# Shaping an antibody interface for RBM26

A surface of mostly loops, with charged side chains beside exposed backbone, poses a chemical problem: a binder must compensate each polar group it buries for the water that group loses. Human RNA-binding protein 26 (RBM26) presents such a site, bordered by a helix and a strand, and the binder here is an antibody Fv.

Target sequence: TKLELRKVPPELNNISKLNEHFSRFGTLVNLQVAYNGDPEGALIQFATYEEAKKAISSTEAVLNNRFIKVYWHRE

Starting Fv: VH: QVQLQESGAGLVKPSETLSLTCGVAGGSFSGYYWSWIRQPPGKGLEWIGEIYHSGSTNYNPSLKSRVTISVDTSKSQFSLKLSSVTAADTAVYYCARLGYSYFPSWGYFDYWGQGTLVTVSS VL: DIQMTQSPSILSASVGDRVTITCRASQSISSWLAWYQQKPGKAPTLVIYDASSLESGVPSRFSGTESGTEFTLTISSLQPDDFATYYCQQYDRYPLTFGQGTKLEIK

The predicted pose of the binder on its target:
């Protein structure tokens, strides 16, 4: 249910911007910016797998930046 | 085969607006990013910006305040407007297609128009 | 912005020579680099994408390699058709940026 973002420009890597984009796909239960010490990294957790799957499968560019990378988070 | 063709006035007066259109033939317009790139005579290439078929744009920050890129999907066309031009904007202007991918976008240009010289002169 | 620095600016060579052109990125761009060939009066054409993948229809004498932030275009046996200006371009992040070009000319 967790997605990891990489290459998020630091000026866009904040709770408000990420919530604005990702809440379209479902309920967010966790959102961390600068994840794992990476100022361009973030963690997004949805309430359900189906919501996370909808988000990662979307062809819509994250924050209108097609270079932002979205991965399934691996513990 | 995808073909791109630039059109528009080749001479623009200083302080006026440069306006170009790119027509796309021979392939799908939807699902791709479309770009404008320029090359001053004898110099290198500068990315101006891009547009997706939905109308979403991204511009080079160096030009952002003066650039508008638009799309007309019903005509398979996209356009460039560059306002307040000076002699520094004299260049060959190319339109180009970015490679299509569902995995976070490929940013190389696989098809280019022939280019059109725009001269800024009184 | 990611600066792309090409070397050399001008390279003189003879038919049959092995030539190399380098491009250095100001920061890591992974493999997200393309090489273009441009002949006078013509639009650029894609030669290599993803640092090392050969575009369809491009002769096998062209190859690309990467090491860290340094990228190399190699032509193993130069042919008359290969005299042109070559540009690298990164697509790791906005804005898209090009190297300043390498003119490959006949000796």
């Amino acid at each position: 249910t967790k997605l990891e973002l990489r290459k998020v420009p630091p000026e866009l890597n904040n709770i408000s911007k990420l919530n604005e984009h990702f809440s379209r796909f479902g309920t967010l239960v966790n959102l961390q910016v600068a994840y794992n010490g990476d100022p361009e990294g973030a963690l997004i957790q949805f309430a359900t797998y189906e919501e996370a799957k909808k988000a990662i499968s979307s062809t819509e560019a994250v924050l209108n930046n097609r270079f932002i990378k979205v991965y399934w988070h691996r513990e | 085969q995808v073909q791109l063709q630039e059109s528009g006035a080749g001479l623009v007066k200083p302080s006026e607006t440069l306006s170009l259109t790119c027509g796309v033939a021979g392939g799908s317009f939807s699902g791709y990013y479309w770009s404008w790139i320029r090359q001053p005579p004898g110099k290198g290439l500068e990315w101006i910006g891009e547009i997706y078929h939905s109308g979403s744009t991204n511009y080079n920050p160096s030009l952002k305040s003066r650039v508008t890129i638009s799309v007309d999907t019903s005509k398979s066309q996209f356009s460039l407007k560059l306002s307040s031009v000076t002699a520094a904007d004299t260049a060959v202007y190319y339109c180009a297609r970015l490679g299509y991918s569902y995995f976070p976008s490929w940013g190389y240009f696989d098809y280019w128009g022939q280019g059109t010289l725009v001269t800024v002169s009184s | 912005d990611i600066q792309m620095t090409q070397s050399p600016s001008i390279l003189s060579a003879s038919v049959g020579d092995r030539v190399t052109i380098t491009c250095r990125a100001s920061q890591s761009i992974s493999s997200w680099l393309a090489w273009y060939q441009q002949k006078p009066g013509k639009a650029p054409t894609l030669v290599i994408y993803d640092a090392s993948s050969l575009e369809s229809g491009v002769p096998s004498r062209f190859s690309g390699t990467e090491s860290g932030t340094e990228f190399t275009l190699t032509i193993s046996s130069l042919q008359p058709d290969d005299f042109a200006t070559y540009y690298c371009q990164q697509y790791d992040r906005y804005p898209l940026t090009f190297g300043q070009g390498t003119k490959l000319e006949i000796k």

All structures and outcomes described here are computed predictions, and none has been measured. Binder residues carry H: or L: for the heavy or light chain, and residues without a prefix belong to the target. Numbering is sequential along each chain. Each variant is built on and compared with the reference, the best design so far.

In the starting model, target Arg66 forms a salt bridge with H:Glu50 and lies against H:Tyr33, while Phe67 meets L:Tyr94 and L:Leu96. In CDR-L3, L:Asp92 pairs with Lys7 and L:Arg93 with Glu40.

## The light-chain edge

The L:Gln27Arg + L:Arg93Ser variant shows poorer predicted binding. L:Gln27, in CDR-L1, has no stable target contact, whereas replacing L:Arg93 with serine removes the charge that pairs with Glu40. That loss is a plausible cause, but the variant cannot be placed reliably on the target, so its new contacts are unknown.

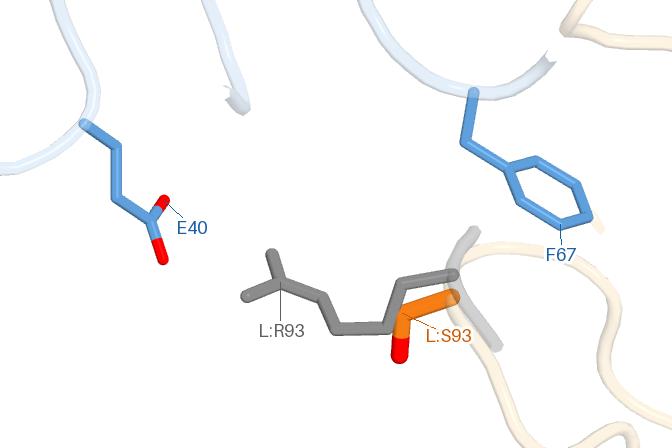
L:Arg93Ser is shown with target Glu40 and Phe67, with the old side chain gray, the new one orange and target residues blue. These views use one predicted model apiece and draw its polar contacts as dashes; the text follows the consensus of the predictions, so the two can differ.

The predicted effect of H:Phe103Leu + L:Arg93Ser is that binding gets weaker. H:Phe103, in CDR-H3, does not engage the target steadily in the reference. Glu40 again loses its charged partner, and the modelled complex is too uncertain to show what leucine or serine does.

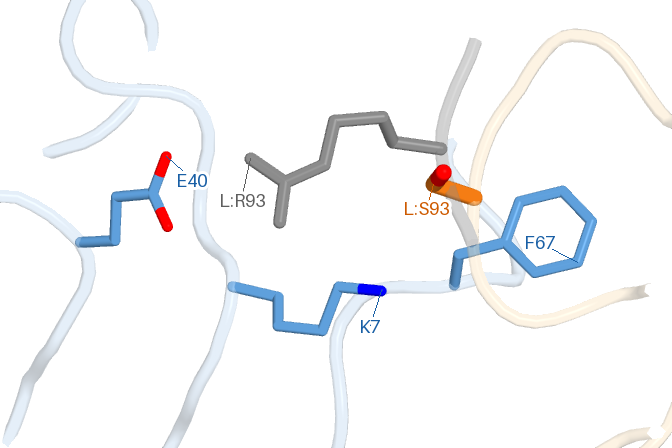
L:Arg93Ser is shown with target Lys7, Glu40 and Phe67.

With L:Asp50Glu + L:Arg93Ser, the binder's predicted hold on the target is looser. The first replacement lengthens a CDR-L2 acid that has no regular partner on the target, and no dependable pose emerges. Suspicion falls on the shared L:Arg93Ser, although it is never tested alone. The starting design remains the reference.

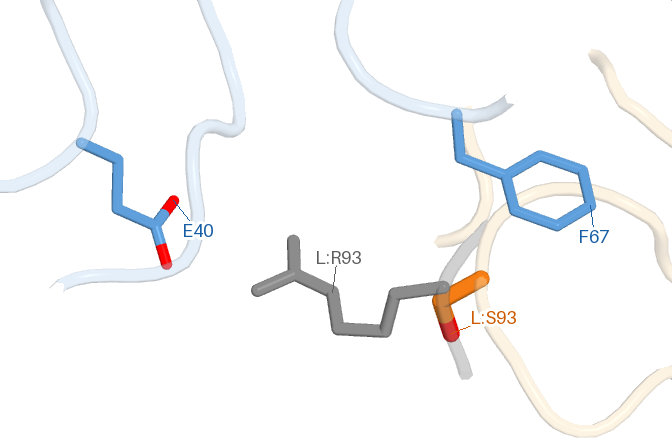
L:Arg93Ser appears beside target Glu40 and Phe67.

## CDR-H3 around target Arg66

The H:Leu98Asn + H:Tyr100Phe replacements are predicted to boost affinity. H:Leu98 only grazes Arg66, but the asparagine hydrogen-bonds to it through its own backbone. H:Pro104 also gains a backbone hydrogen bond and packing with Arg66, while neither ring at H:100 makes a lasting contact. Since the new bonds use main-chain atoms, the pair may work by reshaping the loop. This variant becomes the reference.

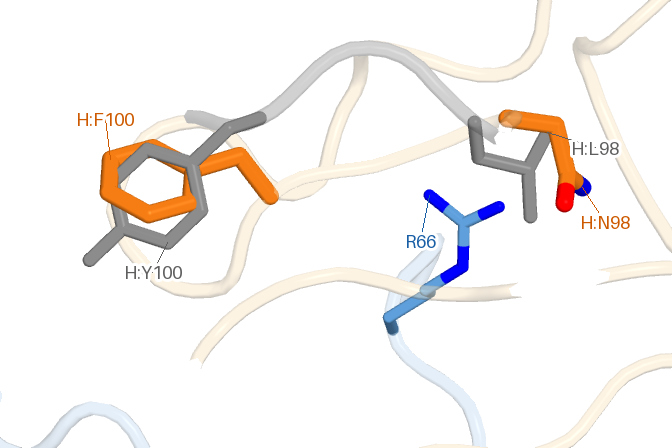
H:Leu98Asn + H:Tyr100Phe is shown with target Arg66.

In the H:Asn98His + H:Phe100Tyr + L:Arg93Ser variant, predicted recognition is poorer than in the reference. It puts a bulkier ring at a position bonded to Arg66, restores the hydroxyl at H:100 and removes the light-chain arginine. Without a trustworthy pose or separate tests, these effects cannot be untangled, and none of the replacements is kept.

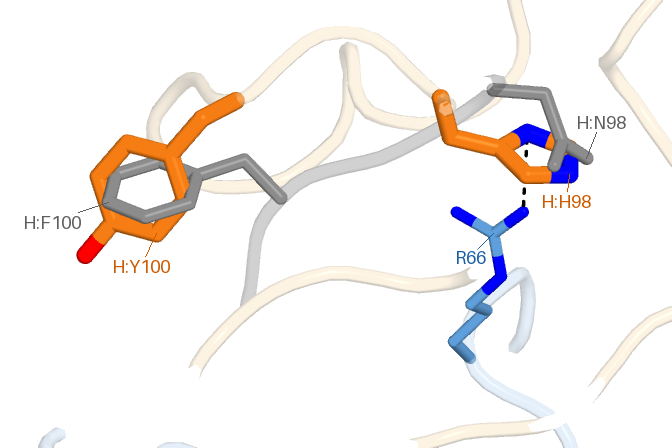
H:Asn98His + H:Phe100Tyr is shown with target Arg66.

With H:Gly99Pro + H:Phe103Tyr + H:Pro104Glu, the Fv is expected to bind more tightly. H:104 exchanges its Arg66 contacts for a salt bridge to Lys69, a natural partner for glutamate. Arg66 now hydrogen-bonds with the side chain of H:Asn98 instead of its backbone, and also with H:Ser105, while H:Tyr102 leaves Thr59. Neither H:Pro99 nor H:Tyr103 touches the target consistently, though proline may stiffen the loop. All three are carried forward.

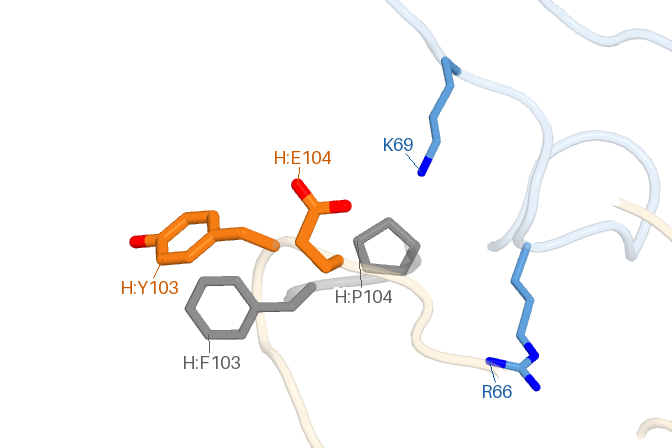
H:Pro104Glu + H:Phe103Tyr is shown with target Arg66 and Lys69.

The H:Phe100Tyr + H:Glu104Thr + H:Trp106Thr variant shows poorer computed binding. The Lys69 salt bridge disappears, as does the backbone hydrogen bond from H:Trp106 to Arg66, and the new residues merely brush the target. H:Asn98 and H:Ser105 also release Arg66. Renewed packing of H:Tyr102 against Thr59 apparently cannot compensate, and the reference stands.

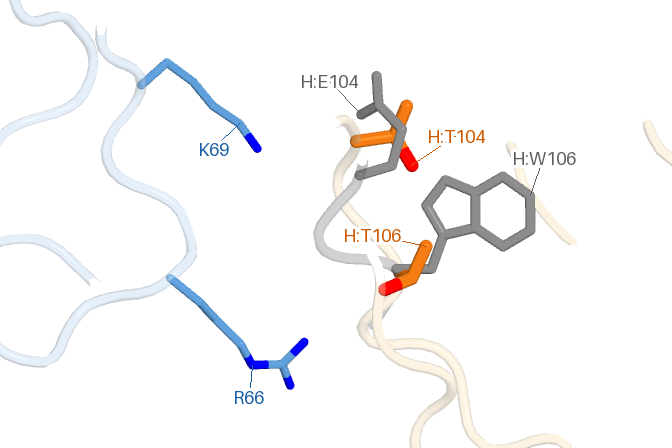
H:Glu104Thr + H:Trp106Thr is shown with target Arg66 and Lys69.

The H:Asn98Ser + H:Trp106Thr replacements are predicted to make binding stronger. Serine preserves the hydrogen bond to Arg66, while threonine bonds to Arg66 through its side chain and rests against Phe67. The pose shifts: H:Tyr52 engages Thr59 and H:Asn58 gains a bond to Asn64, although the Lys69 salt bridge and the H:Ser105 contacts with Arg66 are lost.

Small hydroxyl-bearing residues may let the Fv settle differently around the arginine. Because H:Trp106Thr also occurs in the preceding variant, any benefit seems to depend on its neighbours. The pair enters the reference.

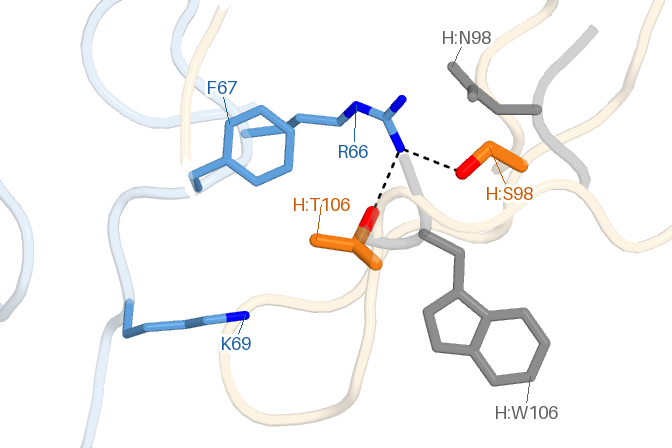
H:Trp106Thr + H:Asn98Ser is shown with target Arg66, Phe67 and Lys69.

## The CDR-H3 tip, between helix and strand

With H:Phe100Tyr alone, the modelled hold on the target is looser. In the shifted pose, phenylalanine lies against Glu60, Ala61 and Arg66, and tyrosine loses Glu60. H:Tyr103 moves from Tyr71 to Ile56, and both the H:Tyr52 packing against Thr59 and the H:Glu104 backbone bond to Lys69 lapse. The added hydroxyl seems hard to accommodate, so phenylalanine stays.

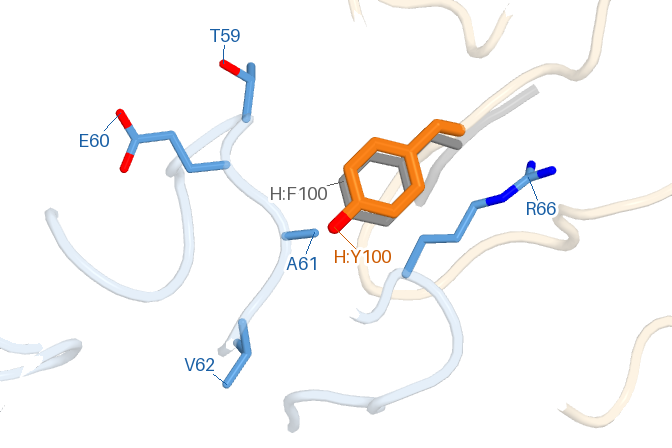
H:Phe100Tyr is shown with target Thr59, Glu60, Ala61, Val62 and Arg66.

The H:Glu104Thr replacement is predicted to leave affinity about the same. This position now holds Lys69 through a backbone hydrogen bond, which threonine also supplies, suggesting that the charge is dispensable in this pose. H:Thr106 gains packing with Arg66, while H:Tyr52 and H:Asn58 give up some contact. The reference keeps glutamate.

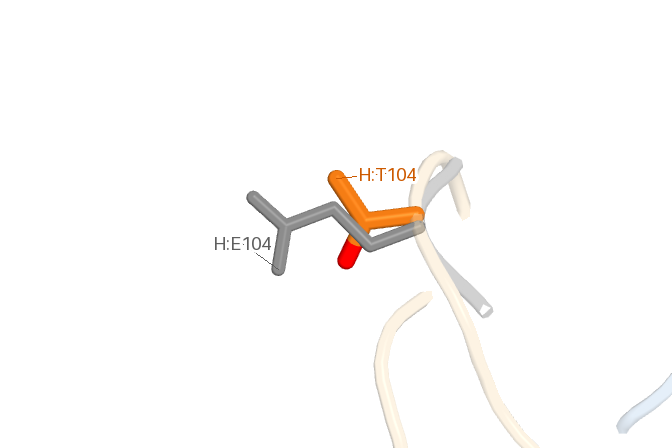
H:Glu104Thr is shown with no target residue near enough to draw.

In the H:Ser101Tyr + H:Tyr102Ser + L:Ser30Asp variant, computed recognition is poorer than in the reference. H:Tyr102 nestles among Ile56, Ser58, Glu60, Val62 and Val70 and bonds to the Glu60 backbone, whereas serine offers only a main-chain hydrogen bond with Val70. H:101 loses its glancing contact with Arg66 and Lys69. L:Asp30 forms a salt bridge with Lys7, but the like-charged L:Arg93 also comes close to that lysine. Lost packing at H:102 is a plausible, unisolated cause, and the variant is set aside.

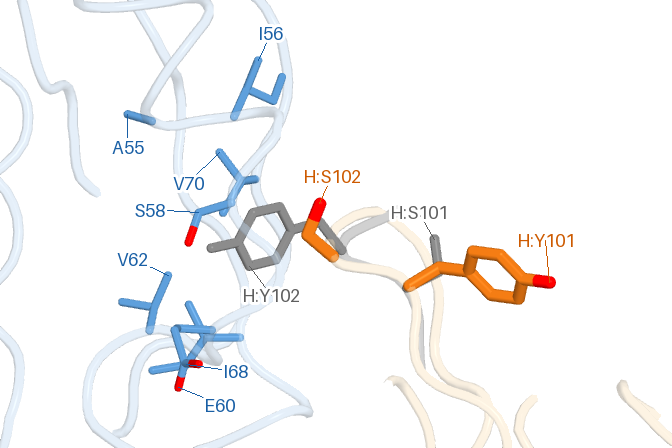
H:Tyr102Ser + H:Ser101Tyr is shown with target Ala55, Ile56, Ser58, Glu60, Val62, Ile68 and Val70.

With H:Tyr102Lys + H:Glu104Thr, the Fv is predicted to bind more tightly. In place of the ring's broad packing, lysine hydrogen-bonds to the backbone of Ala55, Ile56 and Ser58, lies along Val70 and pairs with its main chain. Carbonyls exposed at the end of a helix suit an ammonium group, which may explain the gain.

H:Thr104 keeps the backbone bond to Lys69, and the backbones of H:Ser101 and H:Tyr103 gain bonds to Lys69 and Tyr71, respectively. Since H:Glu104Thr alone changes little, lysine probably drives the improvement. Both are adopted.

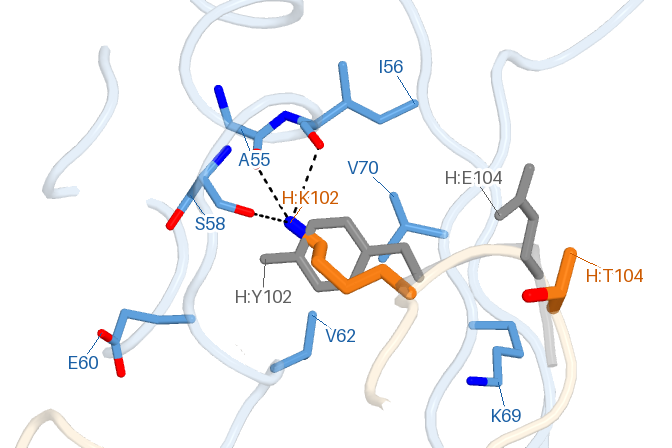
H:Tyr102Lys + H:Glu104Thr is shown with target Ala55, Ile56, Ser58, Glu60, Val62, Lys69 and Val70.

The H:Glu50Asp + H:Phe100Trp + H:Tyr103Ala variant shows far poorer predicted binding. The shorter CDR-H2 acid still pairs with Arg66, and tryptophan still covers Ala61 and Arg66, adding a bond to the arginine's backbone. Alanine, however, loses the tyrosine's contacts with Ile56 and Tyr71. Although some new bonds form, those from H:Ser98 to Arg66, H:Ser101 to Lys69 and H:Lys102 to Val70 break. This suggests a disturbance across the loop that cannot be assigned to one replacement. The reference is unchanged.

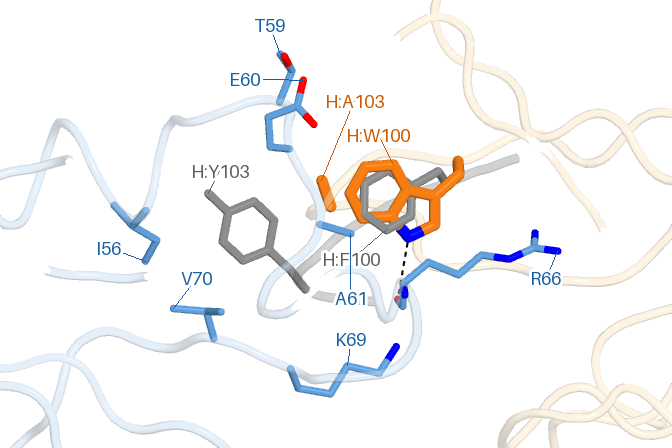
H:Phe100Trp + H:Tyr103Ala is shown with target Ile56, Thr59, Glu60, Ala61, Arg66, Lys69 and Val70.

## The rim of the interface

The expected effect of H:Gly31Asn is that binding gets neither appreciably stronger nor weaker. In CDR-H1, asparagine reaches Thr59 where glycine has no steady contact. Such peripheral packing apparently adds little, and glycine is retained.

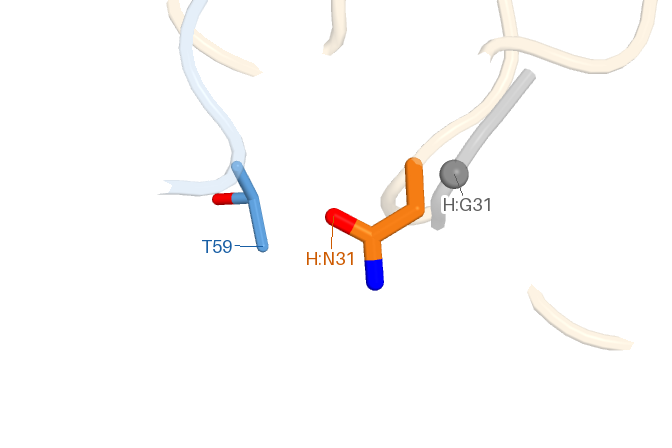
H:Gly31Asn is shown with target Thr59.

With H:Tyr108Trp + L:Ser30Asp, the predicted hold on the target is tighter. Neither position, in CDR-H3 and CDR-L1 respectively, contacts the target consistently before or after. Elsewhere, H:Tyr103 trades its backbone bond to Tyr71 for packing against Val70. The contacts do not explain the gain, but both replacements join the reference.

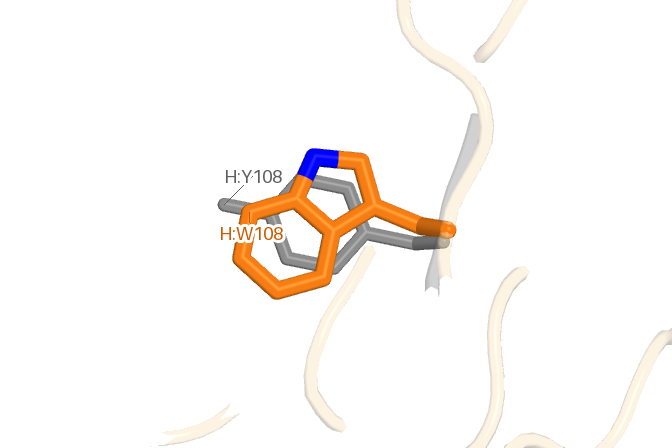
H:Tyr108Trp is shown with no target residue within drawing distance.

## The whole interface

This last variant is the best overall, with a confidently modelled interface and far better predicted binding than the starting Fv.

Final Fv: VH: QVQLQESGAGLVKPSETLSLTCGVAGGSFSGYYWSWIRQPPGKGLEWIGEIYHSGSTNYNPSLKSRVTISVDTSKSQFSLKLSSVTAADTAVYYCARSPFSKYTSTGWFDYWGQGTLVTVSS VL: DIQMTQSPSILSASVGDRVTITCRASQSIDSWLAWYQQKPGKAPTLVIYDASSLESGVPSRFSGTESGTEFTLTISSLQPDDFATYYCQQYDRYPLTFGQGTKLEIK

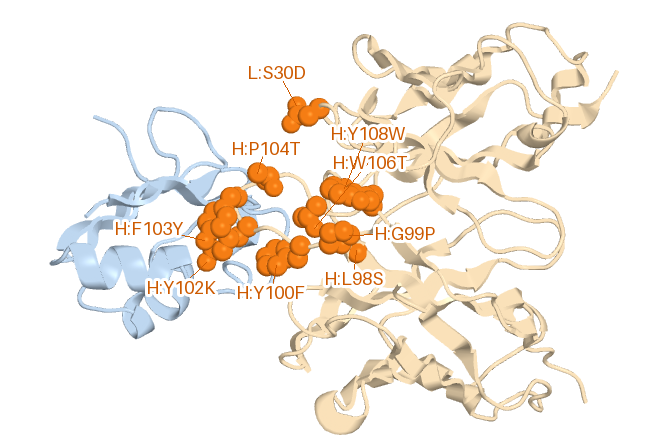
The final complex is shown with the target pale blue, the binder pale orange and side chains that differ from the start as orange spheres.

The predictions favor a binder that surrounds target Arg66 with an acid at H:50, aromatic rings at H:33 and H:100, and small hydroxyl-bearing side chains together at H:98 and H:106. At the helix end they favor lysine at H:102 to meet backbone carbonyls, with H:Tyr103 against Ile56 and Val70. Along the strand, main-chain bonds hold Lys69 and Val70, and H:104 accepts glutamate or threonine. Polar and aromatic CDR-H2 residues cover Thr59, Glu60 and Asn64, while L:Tyr94 and L:Leu96 give Phe67 a nonpolar surface and L:Asp92 pairs with Lys7.

The clearest thing to avoid is tyrosine at H:100. On evidence from combined replacements only, the predictions also disfavor serine at L:93, serine at H:102, and alanine at H:103 alongside a shorter acid at H:50 and a larger ring at H:100.